Q: The target is the GemA protein from Alphaproteobacteria, possibly a single domain of it: MSQSIKAIHVCRRQVVGLEDEAVWRDFLENVSGSRSVKEMSERQREEVIAELRKRGAKAARPFRKSDKPHVRKVFAIWGDMCREGIPDKANRDGLRAFVARVTRRDDRPDGVGDPEWLDPADARMVTEALKSWRGREMAKRKAG

The starting nanobody, numbered sequentially along its chain: EVQLVESGGGLVQAGGSLRLSCVASGIDYDLDIMAWYRQPPGNERDWVATIVRSGTIYADSVKGRFTVSRDNAKNTLYLQMNSLEPEDTATYYCWDIVDLIWGQGTLVTVSS

The two are predicted to dock like this:
């Protein structure tokens, strides 16, 4: 994937109001004349990045995903739940607090302090806990 | 409106057994993410076990002696305690990890 394509996706996430795909495509067309980042020239992509920065994007750096599949799964489920409006703190600090609560043991009474430090067994436990939380919310919405 | 009520505590001789219950009311979901804690007299709460859908993890001090089980039809979490020791004397609490709800506790006293 082109570095400029990655940069555009990073910047999109930093700008409020571009989450909806139709709004995003209109933005791309208005700025560059194209609705597809993949079909843009590098000059067009630079124009898109520049406009995203004007609207509040800070840096066009690719976000690094964890190298650990079990950690990536935790973040994926959390991300889905955040998009569904489930956690009050829809950020990494909210996830850290939940991870810590689920992973408390004798030898670590404060739990695991960040999702990146989860081993596979603890990550499975956190994944099950997140799915349970999500299911509780779906049940509440269905009943109401 | 969600409430957790522990019961089944009491006085038991060392080597004996006891089964604690934690009944959840005001819920429309399974008890698939819960914990048991205990508070010995004059001490802080200690972790006993965490139950998730795929299994249960126990504190080293209770492994092989304590077993957690569920009856979802009754909204009840159980703690079966075998081979009890005086060191197991504590008030036992169930805890809802998602909603952050504690029960009021049930006292277990193990006499020597």
């Amino acid at each position: 994937m082109s570095q400029s394509i990655k940069a555009i996706h990073v910047c999109r996430r930093q700008v409020v109001g571009l989450e909806d795909e139709a709004v995003w495509r209109d933005f791309l067309e208005n700025v560059s004349g194209s609705r597809s980042v993949k079909e843009m020239s590098e000059r067009q992509r630079e124009e898109v990045i520049a406009e995203l920065r004007k609207r509040g994007a800070k840096a066009a750096r690719p976000f690094r995903k964890s190298d650990k599949p079990h950690v990536r799964k935790v973040f994926a489920i959390w991300g889905d739940m955040c998009r569904e409006g489930i956690p009050d703190k829809a950020n990494r600090d909210g996830l850290r607090a939940f991870v810590a609560r689920v992973t408390r043991r004798d030898d670590r009474p404060d739990g695991v302090g960040d999702p990146e430090w989860l081993d596979p067994a603890d990550a499975r436990m956190v994944t099950e806990a997140l799915k349970s939380w999500r299911g509780r919310e779906m049940a509440k919405r269905k009943a109401g | 409106e969600v409430q957790l009520v522990e019961s089944g505590g009491g006085l038991v001789q060392a080597g004996g057994s006891l089964r604690l219950s934690c009944v959840a009311s005001g819920i429309d979901y399974d008890l698939d993410i819960m914990a048991w804690y205990r508070q010995p007299p004059g001490n802080e709460r200690d972790w006993v076990a965490t139950i998730v859908r795929s299994g249960t993890i126990y504190a080293d001090s209770v492994k092989g002696r304590f077993t957690v089980s569920r009856d979802n039809a009754k909204n009840t979490l159980y703690l079966q305690m075998n081979s009890l020791e005086p060191e197991d004397t504590a008030t036992y609490y169930c805890w809802d990890i998602v909603d952050l709800i504690w029960g009021q506790g049930t006292l277990v006293t193990v006499s020597s």

A: All structures and binding outcomes here come from computation, not from experimental measurement.

Q: How does a candidate with Asp96Gln and Ile97Glu, both in CDR3, compare with the starting design?

A: It is far less likely to bind, by the model. Asp96 forms a salt bridge with target Arg136, while Ile97 lies against target Arg101 and makes a backbone hydrogen bond to it. Glutamine removes the bridging charge, and glutamate puts a charge where a hydrophobic side chain sits. Either could matter, and the candidate has no reliable pose to tell them apart.

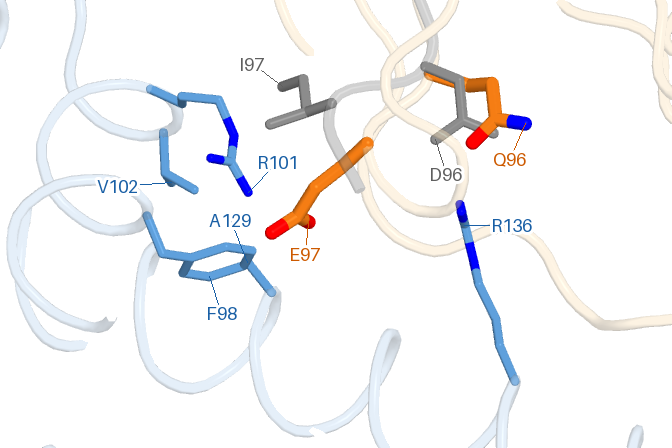
Asp96Gln and Ile97Glu overlaid on the starting pose near target Arg101 and Arg136, with old side chains gray, new ones orange and target residues blue. Dashes in these pictures mark polar contacts in a single prediction; the description keeps to bonds found in a majority of the models.

Q: What does Gly55Leu do in CDR2?

A: The calculation strongly favors it, making it the current lead. Glycine has no consistent contact with the target, whereas leucine rests on the helix bearing Arg124, Met125 and Glu128. Methionine and the carbon stems of the charged residues plausibly offer it a nonpolar surface. Its binder neighbors gain too: Val52 now reaches target Glu128 and Ala129, and Arg53 reaches Glu128.

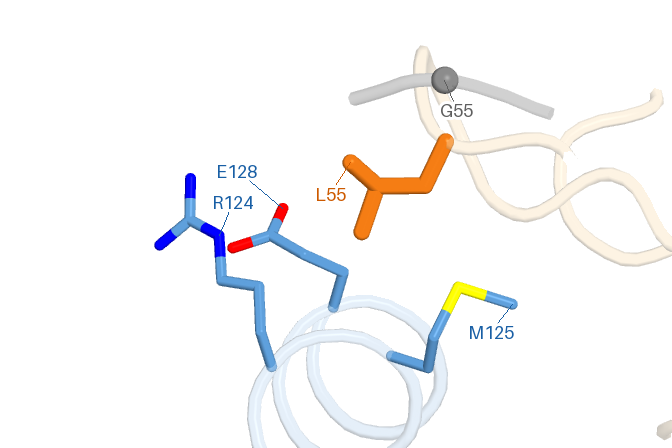
Gly55Leu beside target Arg124, Met125 and Glu128.

Q: With Leu55 in place, what about Ala59Pro in CDR2?

A: This candidate underperforms the current lead in silico. Alanine only grazes target Asp106, and proline presses against it, so closer contact alone does not explain the result. Proline's restricted backbone may be awkward next to binder Asp60, which makes a backbone hydrogen bond to the same target loop residue.

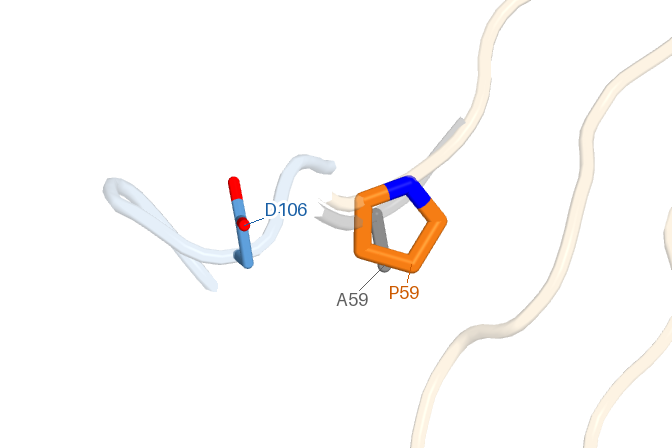
Ala59Pro beside target Asp106.

Q: And Arg53Ser, in the same loop?

A: The calculation shows no real preference, so the current lead stays. Arg53 lies against target Glu128 and Ser132, with a salt bridge to the first and a hydrogen bond to the second. Serine hardly reaches either, which suggests that these polar links add little overall, perhaps because water competes for them.

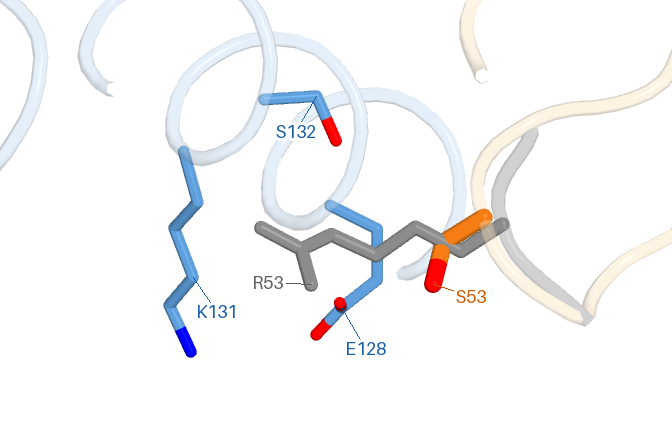
Arg53Ser near target Glu128, Lys131 and Ser132.

Q: What happens with Tyr29Ala, Arg53Asp and Val98Ile, one in each CDR?

A: The combination is heavily disfavored by the calculation and yields no dependable pose. In the current lead, Tyr29 meets target Arg136 and Lys140, and Val98 meets Trp133 and Arg136. Alanine gives up the aromatic ring, and aspartate at 53 could repel target Glu128. Isoleucine is a milder change, but the individual effects cannot be separated.

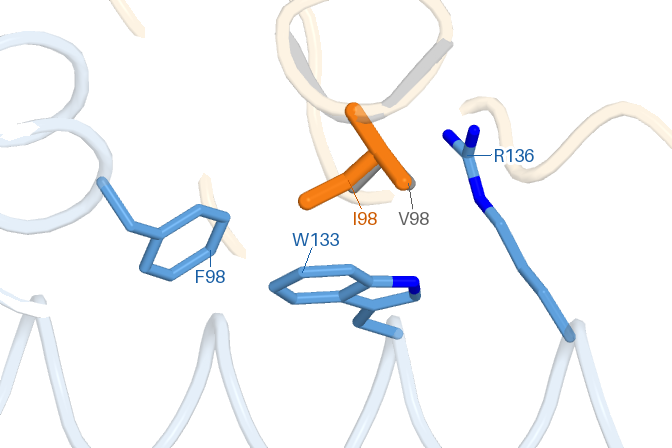
Val98Ile overlaid on the earlier pose, near target Phe98, Trp133 and Arg136.

Q: How do Asp28Trp and Ile33Phe fare in CDR1?

A: They underperform badly in silico. Asp28 only skims target Ala139, Lys140 and Ala143, while Ile33 sits against Ala129, Ser132 and Trp133. A rigid ring at 33 may crowd that helix, although the placement is too uncertain to confirm this, and the tryptophan could also contribute.

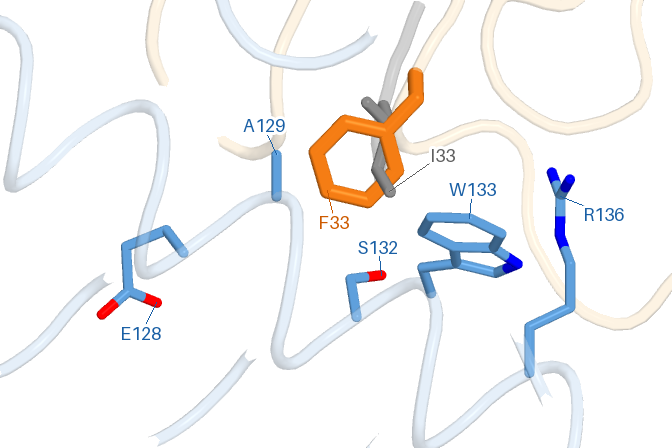
Ile33Phe near target Ala129, Ser132 and Trp133.

Q: What about Asp32Pro, also in CDR1?

A: By the model, it is less likely to bind than the current lead. Aspartate lightly touches target Ser132, and proline settles against both Ser132 and Arg136. However, binder Ile33 loses its contact with target Trp133, and binder Asp99 loses a salt bridge with target Lys140. The local gain seems to cost a better fit elsewhere.

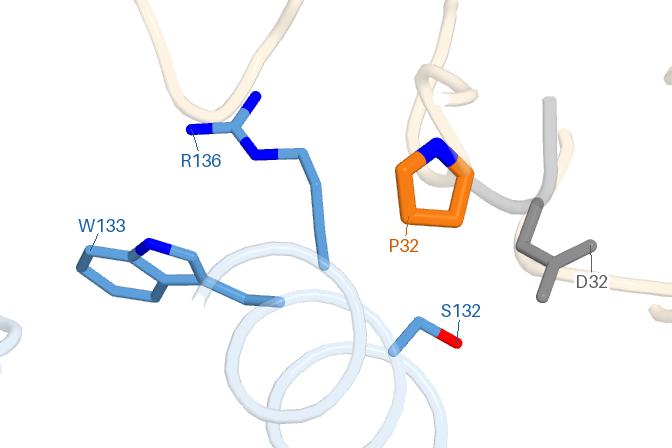
Asp32Pro near target Ser132, Trp133 and Arg136.

Q: Suppose Ile33Asn, Leu55Tyr and Val98Leu come together.

A: The calculation strongly disfavors them, and no credible pose emerges. All three alter aliphatic contacts: binder positions 33 and 98 meet target Trp133, and 55 meets Met125. Asparagine adds polarity, tyrosine adds bulk and leucine shifts the branch point, so any of them might spoil the fit.

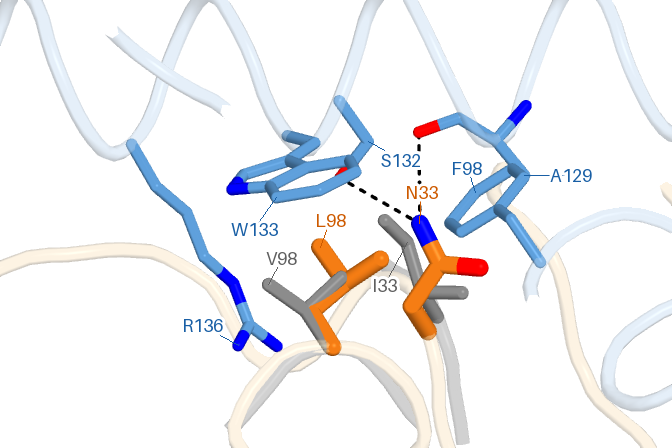
Ile33Asn and Val98Leu near target Ala129, Ser132, Trp133 and Arg136.

Q: Where do Val52Thr, Ile57His and Trp95Tyr leave the design?

A: Far less likely to bind, by the model, with no trustworthy placement. Val52 and Ile57 in CDR2 both touch target Met125, and Val52 also covers Glu128 and Ala129. Trp95 in CDR3 leans on target Arg101. More polar side chains by the methionine and a smaller ring by the arginine are plausible costs, though neither is tested alone.

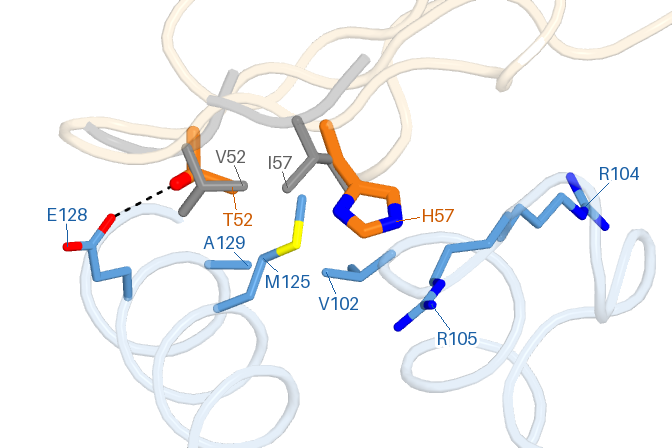
Val52Thr and Ile57His near target Arg105, Met125, Glu128 and Ala129.

Q: How about Asp28Lys, Tyr29Leu and Leu55Ile?

A: This candidate performs about level with the current lead in silico and is not carried forward. Lys28 loses aspartate's faint contacts, Leu29 keeps target Arg136 but not Lys140, and Ile55 covers the same residues as leucine. Target Ser132 gains a hydrogen bond from binder Asp32 and loses one from Arg53. Neither the acid at 28 nor the ring at 29 looks essential.

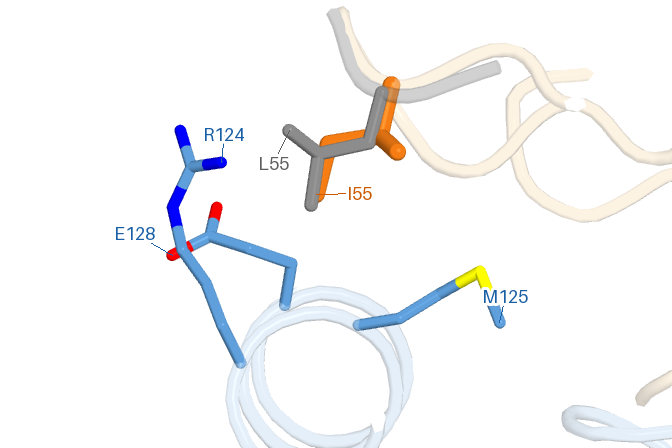
Leu55Ile, from the combined candidate, beside target Arg124, Met125 and Glu128.

Q: What follows from Trp95Glu, Ile97Tyr and Val98Phe in CDR3?

A: The set falls far behind in silico and cannot be placed with confidence. Trp95 and Ile97 normally lie against target Arg101, and Val98 against Trp133 and Arg136. Glutamate could in principle pair with arginine, but it gives up a broad ring, while the new aromatics may be too large. Their shares of the loss are unknown.

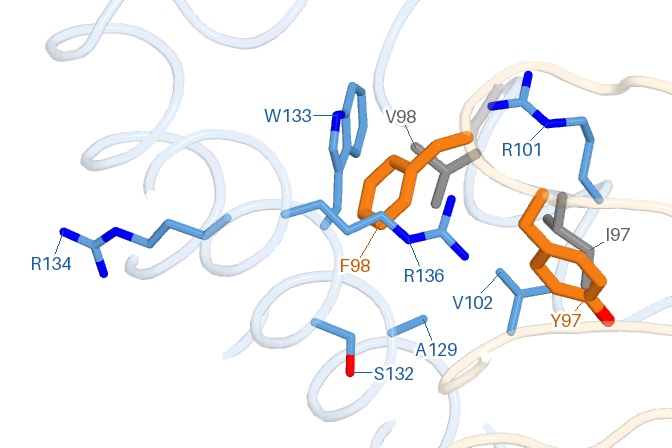
Ile97Tyr and Val98Phe overlaid on the earlier pose, near target Arg101, Val102, Trp133 and Arg136.

Q: And Arg53Tyr with Ala59Phe in CDR2?

A: The pair is sharply disfavored by the calculation, leaving no reliable pose. Tyrosine cannot keep the salt bridge to target Glu128, but serine gives that up at little cost. Added bulk is a likelier cause, either there or where the small Ala59 brushes target Asp106.

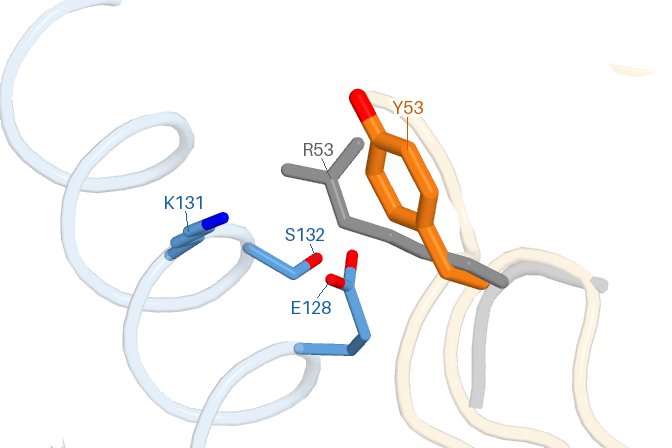
Arg53Tyr near target Glu128, Lys131 and Ser132.

Q: What does Leu55Ile do alone?

A: It is about as likely to bind as the current lead, by the model, so leucine stays. Both side chains cover target Arg124, Met125 and Glu128, and the hydrogen bond to target Ser132 again passes from binder Arg53 to Asp32. This patch appears to accept either branching pattern.

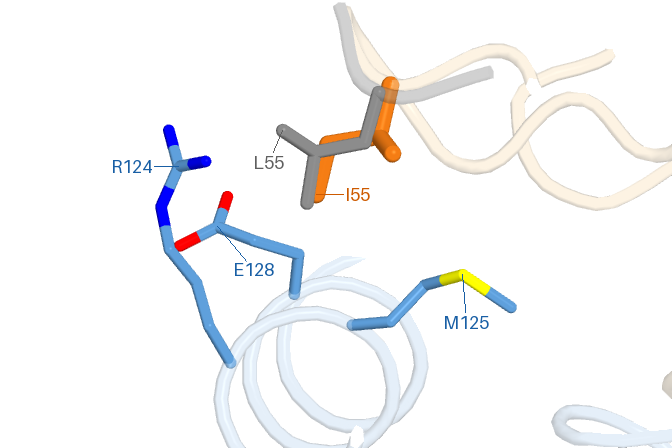
Leu55Ile beside target Arg124, Met125 and Glu128.

Q: What about Ile33Trp by itself?

A: The calculation disfavors it by a wide margin. Isoleucine's contacts with target Ala129, Ser132 and Trp133 give way to an uncertain pose. Because this mutation stands alone, the loss belongs to position 33, which probably lacks room for a large ring. That reading also fits the earlier candidate containing Ile33Phe.

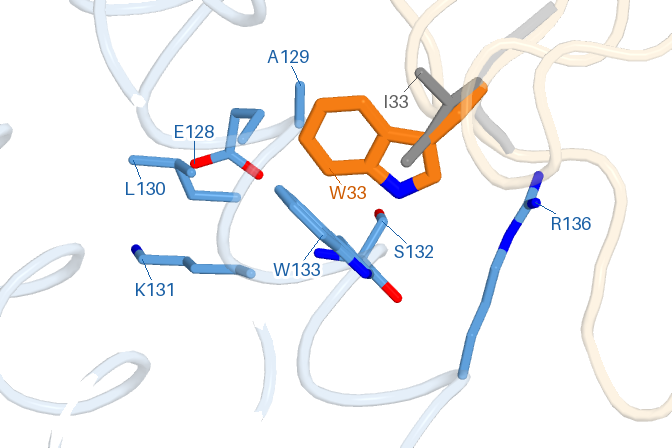
Ile33Trp overlaid on the earlier pose, near target Ala129, Ser132 and Trp133.

Q: How do Asp30Ile in CDR1 and Ile57Arg in CDR2 compare?

A: Together they outperform the current lead in silico and take its place. Asp30 only brushes target Arg136, and Ile30 has no lasting contact. Position 57 trades its contact with target Met125 for a salt bridge to Asp122 and contact with Arg105, despite nearby positive charge from Arg105 and Arg108. Binder Trp47 loses target Asp106, and Asp32 replaces Arg53 in bonding to target Ser132. The new salt bridge is a plausible source of the gain, but neither mutation is isolated.

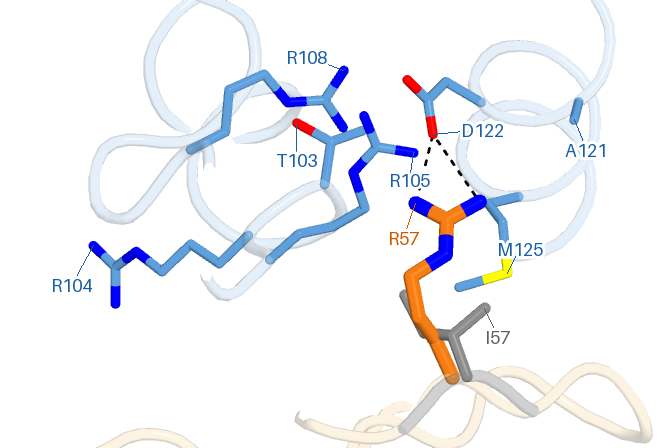
Ile57Arg near target Arg105, Arg108, Asp122 and Met125.

Q: With Ile30 and Arg57 kept, what do Ile33Val, Val98Ile and Leu100Glu do?

A: This candidate is more likely to bind, by the model, and becomes the current lead. Val33 keeps only target Ala129, giving up Ser132 and Trp133. Ile98 retains valine's contacts with target Trp133 and Arg136, adds Ser132, and makes a backbone hydrogen bond to Arg101. Glu100 lies against Arg101 as leucine does and adds a salt bridge.

Elsewhere, binder Ile97 reaches target Val102, Trp47 regains Asp106, and Arg53 recovers its hydrogen bond to Ser132 while nestling against it less. Binder Tyr37 loses a hydrogen bond to target Arg104. Shrinking 33 may make room for a larger 98, but the credit belongs to the set. Val98Ile also appears in an earlier, heavily disfavored candidate, so its companions matter.

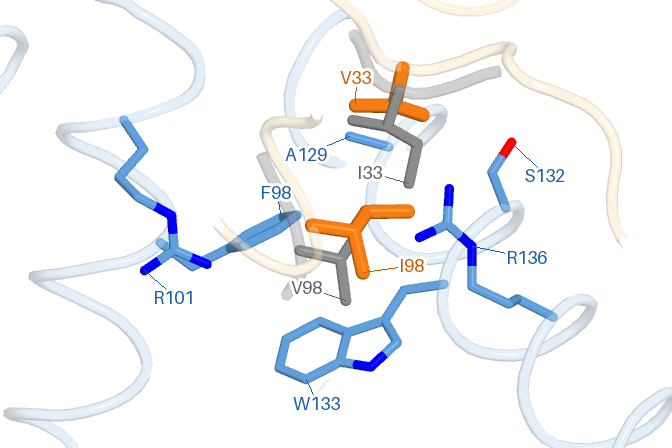
Ile33Val and Val98Ile near target Arg101, Ala129, Ser132, Trp133 and Arg136.

Q: From there, what about Tyr29Trp and Ile98Gln?

A: They underperform in silico, so the current lead stays. Trp29 keeps target Arg136 but loses Lys140. Gln98 still touches target Trp133 and forms a hydrogen bond to Arg136, but gives up packing against Ser132 and Arg136 and the backbone bond to Arg101. Binder Arg53 also loses its hydrogen bond to Ser132. Since the candidate with Leu29 loses Lys140 at no evident cost, the polar residue at 98 is the likelier, though unproven, cause.

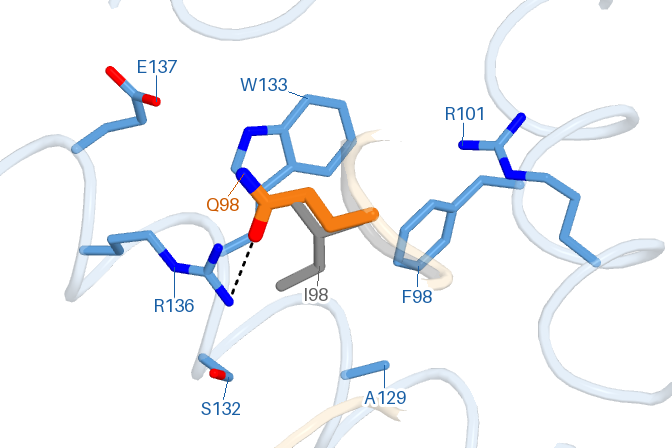
Ile98Gln near target Arg101, Ser132, Trp133 and Arg136.

Q: Which design is best overall?

A: The one carrying Asp30Ile, Ile33Val, Gly55Leu, Ile57Arg, Val98Ile and Leu100Glu. It is far more likely to bind than the starting design, by the model, and its interface is confidently predicted.

Its sequence is: EVQLVESGGGLVQAGGSLRLSCVASGIDYILDVMAWYRQPPGNERDWVATIVRSLTRYADSVKGRFTVSRDNAKNTLYLQMNSLEPEDTATYYCWDIIDEIWGQGTLVTVSS

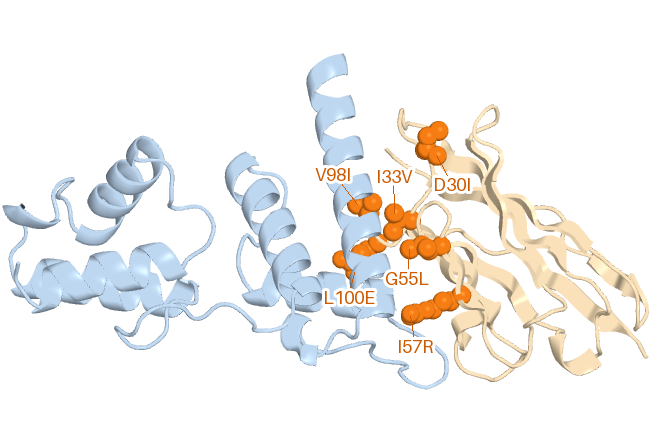
The final complex, with the target pale blue, the binder pale orange and side chains that differ from the start as orange spheres.

Q: What does this target want from a binder?

A: The predictions favor compact aliphatic side chains along the target helix from Arg124 to Arg136. Leucine or isoleucine at binder position 55 covers Arg124, Met125 and Glu128, and filling that spot is the clearest single gain. Val52 sits alongside it, while Val33 and Ile98 cover the stretch from Ala129 to Arg136.

Around those contacts, the favored design pairs opposite charges: binder Arg57 with target Asp122, Glu100 with Arg101, and Asp96 and Asp99 with Arg136. Binder Trp95 and Ile97 also lie against Arg101, and Trp47 and Asp60 meet the target loop at Asp106. These features are supported as a group, while binder positions 28, 29 and 53 tolerate some substitutions.

The predictions argue against a large ring at binder position 33 and proline at 32 or 59. Less certainly, since the evidence comes from combined mutations, they discourage a polar side chain at 98, added aromatic bulk at 53 or 59, and wholesale replacement of residues 95 to 97.